# Shaping a minibinder against D-aminoacyl-tRNA deacylase

The target, D-aminoacyl-tRNA deacylase from Phycisphaerae: MKAVVQRVQRASVRCGDRTESIEKGLLVLLGVARDDGIEEANWMAHRIAHLRVFPDKSQKMRHAVIDHGFDVLVISQFTLLADTSAGHRPSFPPAAPAEVAKPLYEHVVQRLQGTDGIGCVKNGMFGQHMQVELINDGPVTIMLERAPSPPHRQC

The starting binder, 89 residues long: SKDSSEIHIIILSSTVEEVEVNGREAKYAVFNVRVIQGDSEEDAVWYFLSAYDDDGNRIIAALDYPAKEAISAEEALAELKEIIEENLN

The predicted pose of the binder on its target:
């Protein structure tokens, strides 16, 4: 499971006539891989909530969204799974089918909504064309990748 | 917004080197890029620092500067190390 995490002064997503928006916090572009399960979703939600990218009183990046009551906007992005570790051309690792990806995306959102200390948690419409608008809060972008769990086929 | 939303990225140059963060092996990459959208063209420098935790999970911190406002590769690495160090615990 991969996420691109952007610190924002504000962000919004529009899907048709529906708009969801947040103030200061994180914009999260979430990619679900074929072999992801609930363990990967739980890890990602926890990691996003505790990501230390906000300044403390000494201006060091030691605070997370949970320390300030900041917001989180989660959108799905199938193209996030491009492999940049190879160094030449991006390769696209296998994306999960919609029937696997949608429940895990929703689970990440629900875990964040249930996390004490976060402000508003909003989400876009899974798999739909989305228009995203943001005011960036600095030049910093974070990418998070959960190593896949071993196949559970053994006994 | 549909016709003007197409973006082309040209990699003008790149470097990749191995570095150390909190005693862990990490990869540092610097890309000089040209971003083209419709009639708009803007050069930028992208700085990436990639590290793994003990469980094999990866974190990548990135800085994106317009080419006119680019900082040195050494300054960018120091900023990225600070971010990664706080998030590898």
């Amino acid at each position: 499971m991969k996420a691109v995490v952007q610190r924002v002064q504000r962000a919004s997503v529009r899907c048709g006539d529906r708009t969801e928006s947040i103030e200061k916090g994180l914009l999260v572009l979430l990619g679900v891989a074929r072999d992801d399960g609930i363990e990967e979703a739980n890890w990602m939600a926890h990691r996003i909530a505790h990501l230390r990218v906000f300044p403390d009183k000494s201006q060091k990046m030691r605070h997370a969204v949970i320390d300030h009551g900041f917001d989180v906007l989660v959108i799905s992005q199938f193209t996030l799974l491009a492999d940049t570790s190879a160094g030449h051309r991006p390769s696209f690792p296998p994306a999960a089918p919609a029937e696997v990806a949608k429940p895990l995306y929703e689970h990440v959102v629900q875990r964040l909504q249930g996390t004490d200390g976060i402000g508003c948690v909003k989400n876009g419409m899974f798999g739909q064309h989305m228009q995203v608008e943001l005011i960036n809060d600095g030049p910093v972008t974070i990418m998070l990748e959960r190593a896949p769990s071993p196949p559970h086929r053994q006994c | 917004s549909k016709d003007s939303s197409e973006i082309h990225i040209i990699i003008l140059s790149s470097t990749v080197e191995e570095v150390e963060v909190n005693g862990r092996e990490a990869k540092y990459a610097v890309f000089n890029v040209r971003v083209i959208q419709g009639d708009s063209e803007e050069d930028a420098v992208w700085y990436f620092l990639s590290a793994y935790d003990d469980d094999g999970n990866r974190i990548i911190a990135a800085l994106d500067y317009p080419a006119k406002e680019a900082i040195s590769a050494e300054e960018a690495l120091a900023e990225l190390k600070e971010i990664i160090e706080e998030n590898l615990n």

The site centres on target residues P139 to R146, mostly a strand, whose backbone pairs with binder strand 4. Alongside, the binder's helix meets a basic patch around target R47, R52 and K60. All structures and binding outcomes here are computed, with nothing measured experimentally.

Each round applies swaps to the running best, initially the starting binder.

## Strand 4 and the helix

Round 1. What is the expected affinity change for N57L+L63A+E82N?

Prediction: Probably a decrease, so the starting binder stays. Binder L57 still rests against target W43 but cannot make asparagine's hydrogen bonds to R146 and the A147 backbone. Binder A63 hardly reaches target P139 and V140. The pose shifts, and salt bridges to target K60 and R52 disappear.

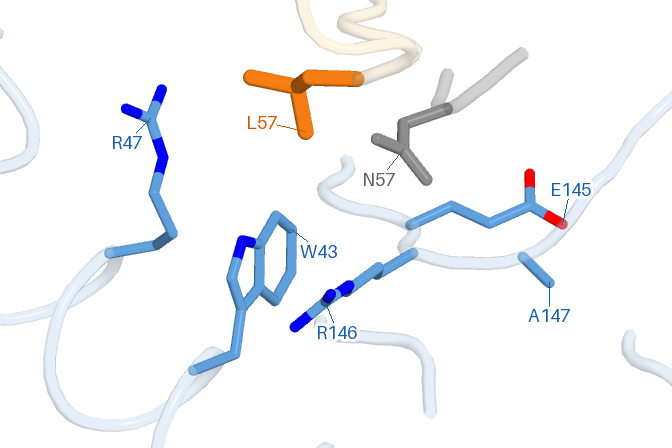
N57L near target W43, R47, R146 and A147, with the old side chain gray, the new one orange and target residues blue. Here and below, any dashes link polar atoms that lie close in one sampled model; the discussion ignores those that don't recur across predictions.

Round 2. Does I60K+L63G+I83L undermine what the running best already does well?

Prediction: Yes, severely, and the swaps are dropped. No reliable bound arrangement emerges. The original side chains lie against target M143, P139, V140 and M61, so disturbed nonpolar packing is a plausible cause. Glycine may also loosen the strand.

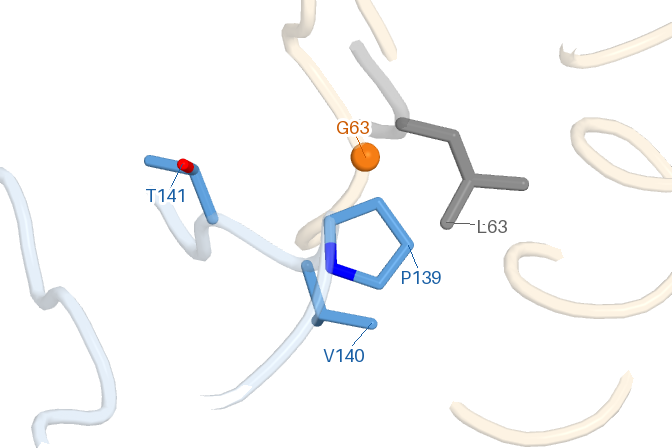
L63G laid onto the earlier design's pose, beside target P139, V140 and T141.

Round 3. Does E25P+I60T+E86M sacrifice binding strength?

Prediction: No, modelled strength improves, and this becomes the running best. Binder T60 keeps both backbone pairing and packing with target M143. Binder M86, on the helix, gives up the salt bridge to target R52 and lies against R52 and R62, whose arginine stems may suit a flexible nonpolar partner. Binder P25, on strand 2, has no lasting target contact. The credit is not traceable to one swap.

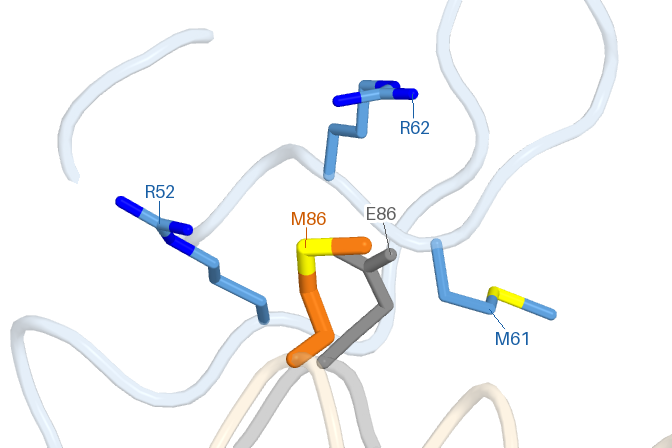
E86M with target R52, M61 and R62.

Round 4. Is it correct to say that I11E+N57Y outperforms the running best?

Prediction: No, it underperforms and is set aside. Binder position 11, on strand 1, has no stable target contact before or after. Binder Y57 retains packing with target W43 and R146 but loses the hydrogen bond to the A147 backbone, and the pose moves. The ring may be too bulky here.

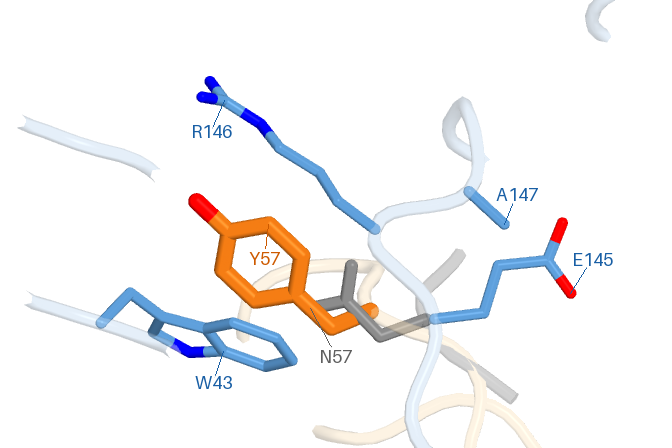
N57Y with target W43, E145, R146 and A147.

Round 5. Is N57Y+T60V+M86F expected to increase affinity?

Prediction: No, a decrease is expected, and the running best stands. Binder Y57 again loses the bond to target A147, while binder V60 keeps threonine's contacts. Binder F86 spreads across target R52, K60, M61 and R62. The shifted pose adds contacts elsewhere, but binder L63 leaves target V140 and binder D64 unpairs from target P139. Fraying of the strand pairing may outweigh the gains.

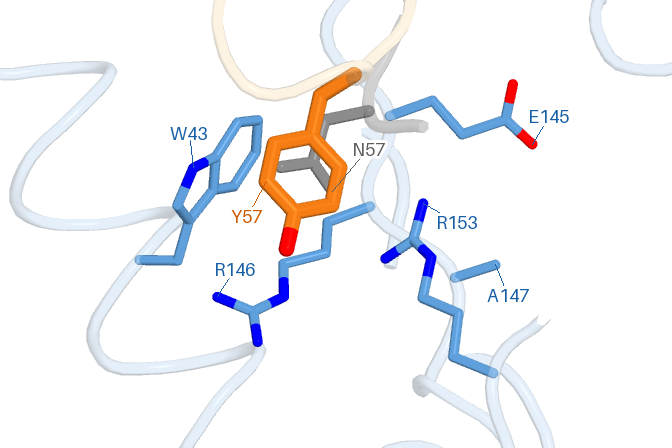
N57Y with target W43, R146, A147 and R153.

Round 6. What affinity change is expected from R58I+L63F+N87E?

Prediction: A large decrease, with no dependable pose, so nothing is kept. Isoleucine cannot form binder R58's salt bridge to target E145. Glutamate's side chain cannot donate a hydrogen bond, which may matter where binder N87 meets the target R52 backbone. The effect of a ring at binder position 63 cannot be separated from these changes.

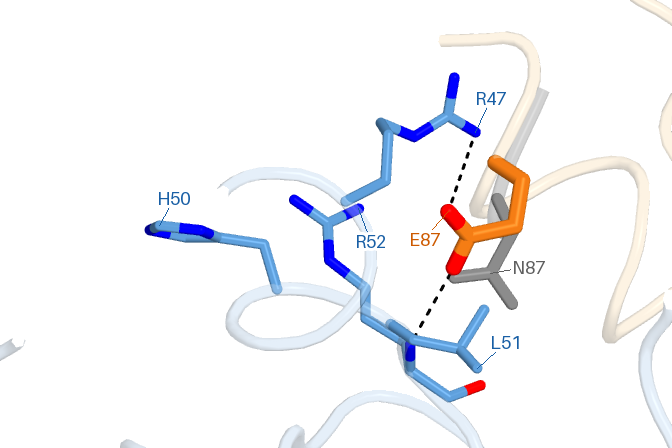
N87E with target R47, H50, L51 and R52.

## The binder's sheet and its side chains

Round 7. Does S14E+A29V+W46E undermine what the running best does well?

Prediction: No, it builds on it, and all three swaps carry forward. Two positions that had no stable contact now reach a target loop. Binder E14, on strand 1, hydrogen-bonds to target H88, and binder E46, on strand 3, forms a salt bridge with target R89. Binder F31 and F48 also settle against this loop, while V29 stays out of contact. Acidic side chains plausibly complement the loop's histidine and arginine.

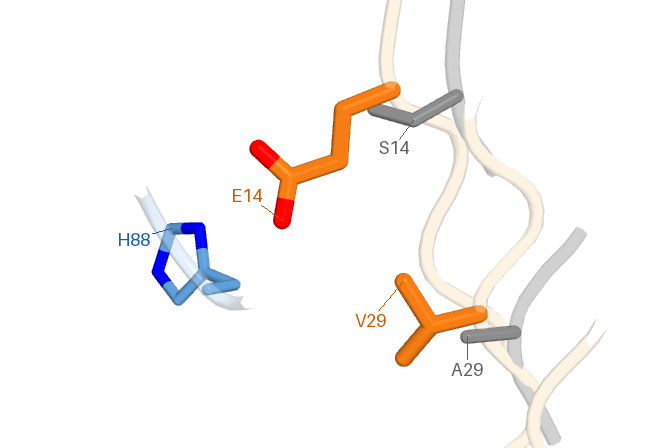
S14E and A29V, shown with target H88.

Round 8. Does E6V+K27R+R58K sacrifice binding strength?

Prediction: Yes, computed strength falls, and the swaps are discarded. Binder V6 stays off the target, and binder R27 only grazes target H88. Binder K58 preserves arginine's contacts with target E145, including the salt bridge. Farther along the strand, however, packing with target V140 and pairing with P139 are lost, hinting that charge alone may not replace arginine.

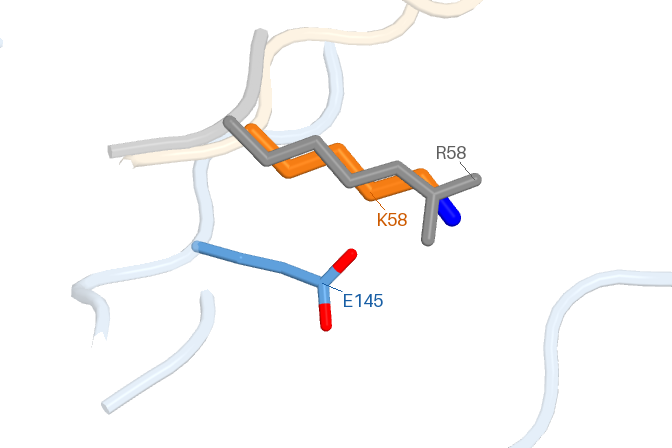
R58K beside target E145.

Round 9. Is it correct to say that F48Y+A61K outperforms the running best?

Prediction: No, it falls far short and is dropped, with no convincing pose. In the running best, binder F48 lies against target P90 and M143, and binder A61 sits lightly beside target T141 and I142. A long, charged lysine may not fit there, and tyrosine adds a hydroxyl among nonpolar neighbours. Either could contribute.

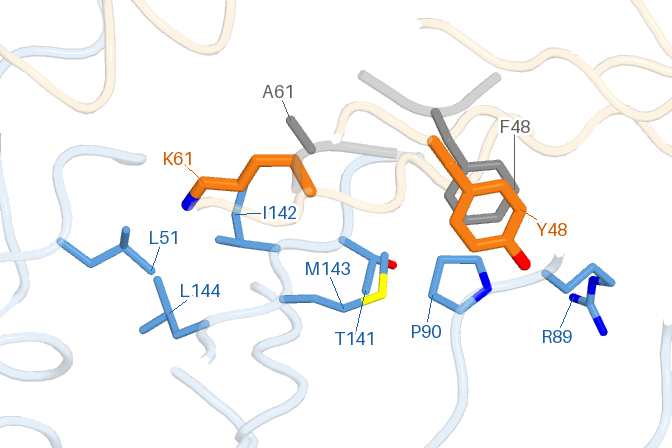
F48Y and A61K laid onto the earlier design's pose, near target P90, T141, I142 and M143.

Round 10. Is I11T+R58G+L63V expected to increase affinity?

Prediction: No, a decrease is expected, leaving the running best unchanged. Binder G58 keeps its backbone bond to target E145 but has no side chain for packing or a salt bridge. Binder T11 loses isoleucine's contact with target A86. Although binder V63 still meets target P139 and V140, the backbone bond to P139 and the salt bridge to target K60 vanish.

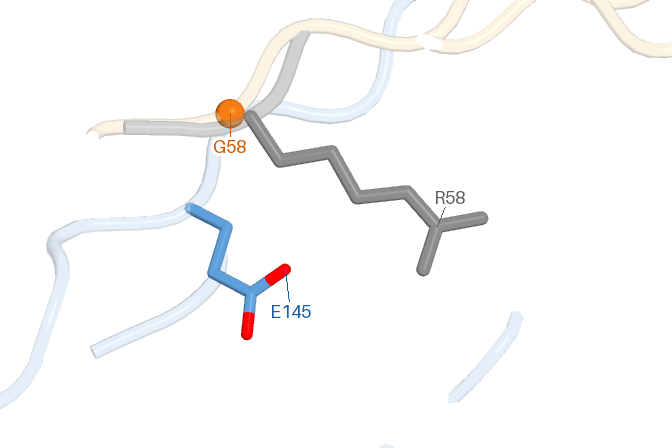
R58G beside target E145.

## Along the strand pairing

Round 11. What is the expected affinity change for N22L+I59L+I84V?

Prediction: None to speak of, so the running best stays. Binder positions 22 and 84 remain out of contact. Binder I59 sits against target I142 and L144, whereas leucine only brushes these, R47 and M143. The lighter contact seems tolerated in this combination.

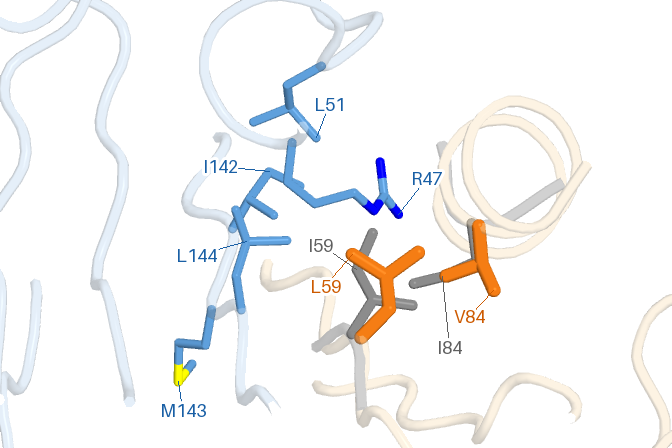
I59L and I84V with target R47, L51, I142, M143 and L144.

Round 12. Does R58Y+D64P+I83F undermine the running best's hold on the target?

Prediction: Yes, greatly; the variant has no reliable pose and is rejected. Tyrosine removes the charge facing target E145. Proline lacks a backbone NH and may disrupt pairing with target P139, while phenylalanine could crowd the helix against target V140. Their separate effects are unknown.

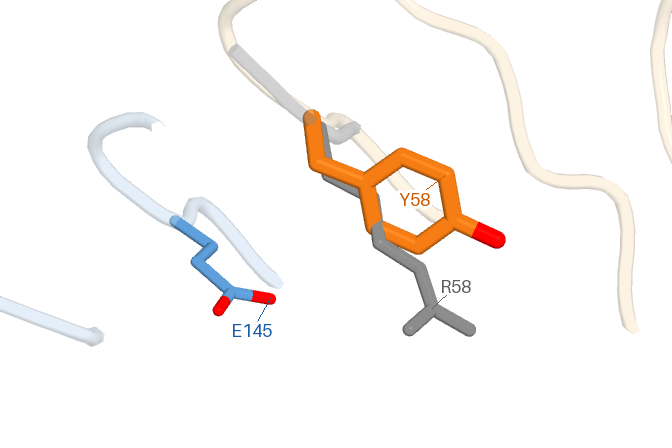
R58Y beside target E145.

Round 13. Does F48I+A62V+Y65L sacrifice binding strength?

Prediction: No, modelled strength is roughly preserved, though the swaps are not adopted. Binder V62 keeps the backbone bond to target T141, and binder L65 takes over tyrosine's packing with target P139. Binder I48 no longer reaches target P90 or M143, and some contacts with target H88 and R89 lapse. The contacts do not explain why this costs so little.

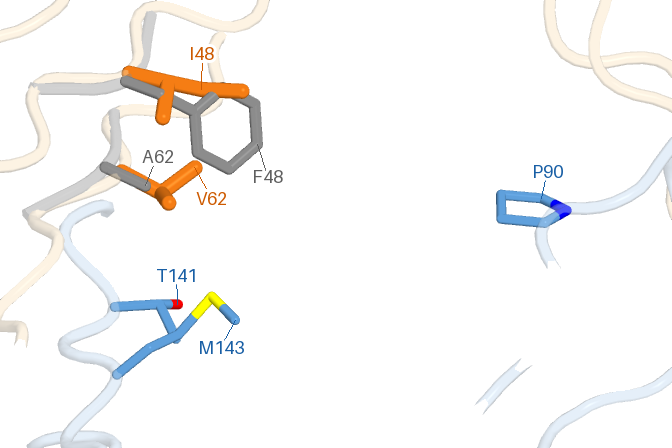
A62V and F48I with target P90, T141 and M143.

Round 14. Is it correct to say that I59F+D64H outperforms the running best?

Prediction: Yes, it outperforms and replaces it. Binder F59 keeps contact with target I142 and L144 and extends to R47 and L51, although binder N87 stops packing against target L51. Binder H64 maintains the backbone bond to target P139. The ring probably fills this largely nonpolar space more fully, but neither swap is tested alone.

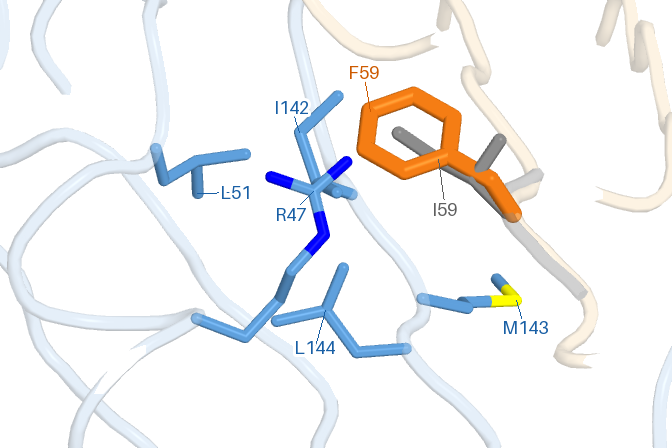
I59F with target R47, L51, I142, M143 and L144.

## Around target M143 and the basic patch

Round 15. Is V29A+T60I+M86E expected to increase affinity?

Prediction: No, a large decrease is expected, so these reversions are dropped. Binder A29 has no lasting contact, and binder I60 meets target M143 as threonine does. Binder E86 keeps methionine's contacts and even adds salt bridges to target R52 and R62. The contacts leave the decline unexplained, though stripping water from charged groups can cost more than their pairing returns.

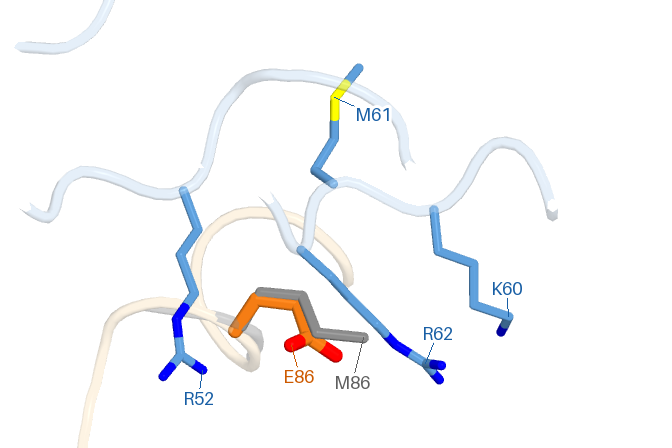
M86E with target R52, K60, M61 and R62.

Round 16. What affinity change is expected from T60W+L88D?

Prediction: A large decrease, without a trustworthy pose, so neither swap is kept. Tryptophan may be too large for the place where binder T60 meets target M143. Binder L88, in a loop, only skims target R47, but a penalty from aspartate there cannot be excluded.

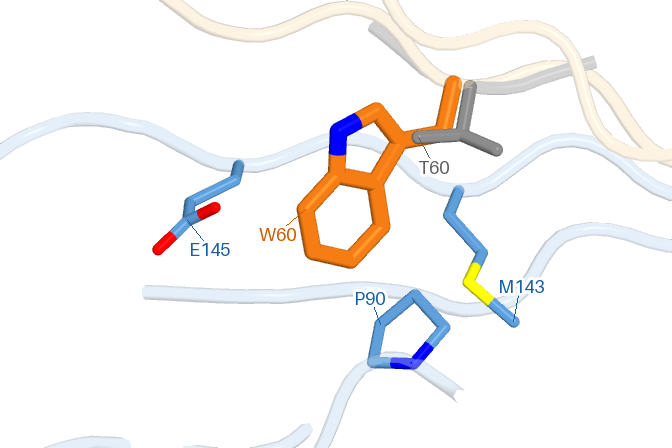
T60W with target P90, M143 and E145.

Round 17. Does I9R+F59Y+L63F undermine what the running best does well?

Prediction: No, it keeps pace, without replacing it. The pose shifts, and binder Y59 contacts target W43 and L144, leaving R47, L51 and I142. Binder F63 preserves packing with target P139 and V140, so a ring can fit there. Binder position 9 trades a glancing contact with target R89 for packing against A86, while binder N87 loses its hydrogen bond to target R47. Gains and losses may cancel.

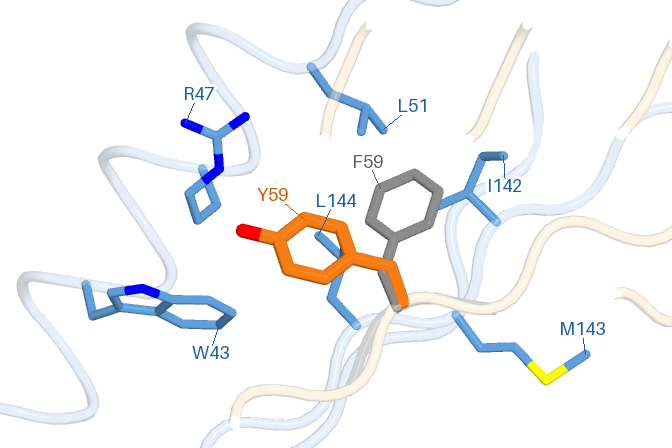
F59Y with target W43, R47, L51, I142 and L144.

## The whole interface

The overall best design comes from round 14: SKDSSEIHIIILSETVEEVEVNGRPAKYVVFNVRVIQGDSEEDAVEYFLSAYDDDGNRFTAALHYPAKEAISAEEALAELKEIIEMNLN

It carries S14E+E25P+A29V+W46E+I59F+I60T+D64H+E86M and is predicted to bind far better than the start, with a confidently modelled interface.

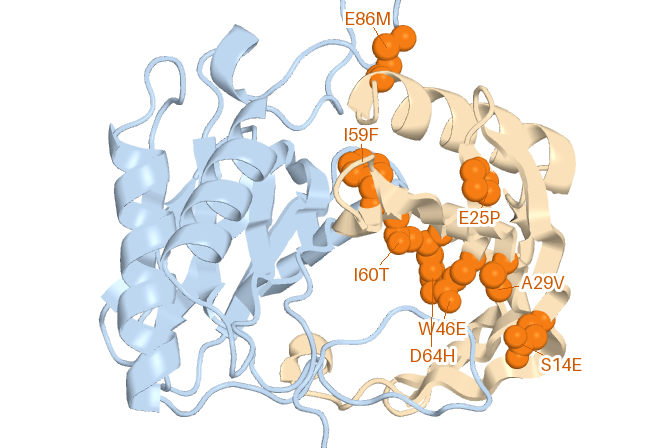
The final complex, with the target pale blue, the binder pale orange and side chains that differ from the start as orange spheres.

What does this target want from a binder?

Because the swaps come in groups, preferences at single positions are inferences. The predictions favor an intact strand, with binder positions 58, 60, 62 and 64 pairing with target E145, M143, T141 and P139. Along that binder strand, they favor asparagine at 57, arginine at 58, an aromatic ring at 59, compact threonine at 60 and a substantial nonpolar side chain at 63.

On either side, they favor binder E14 and E46 facing target H88 and R89, and a helix that presents I83 to target V140, M86 to target R52, M61 and R62, and N87 to the target R52 backbone.

In the binder, the predictions argue against replacing N57 or R58, shrinking L63, placing long or bulky side chains at 60 or 61, and putting glycine or proline in the pairing strand. Extra salt bridges are no guarantee either: at position 86, designs with methionine are predicted to bind better than those with glutamate, despite the surrounding arginines.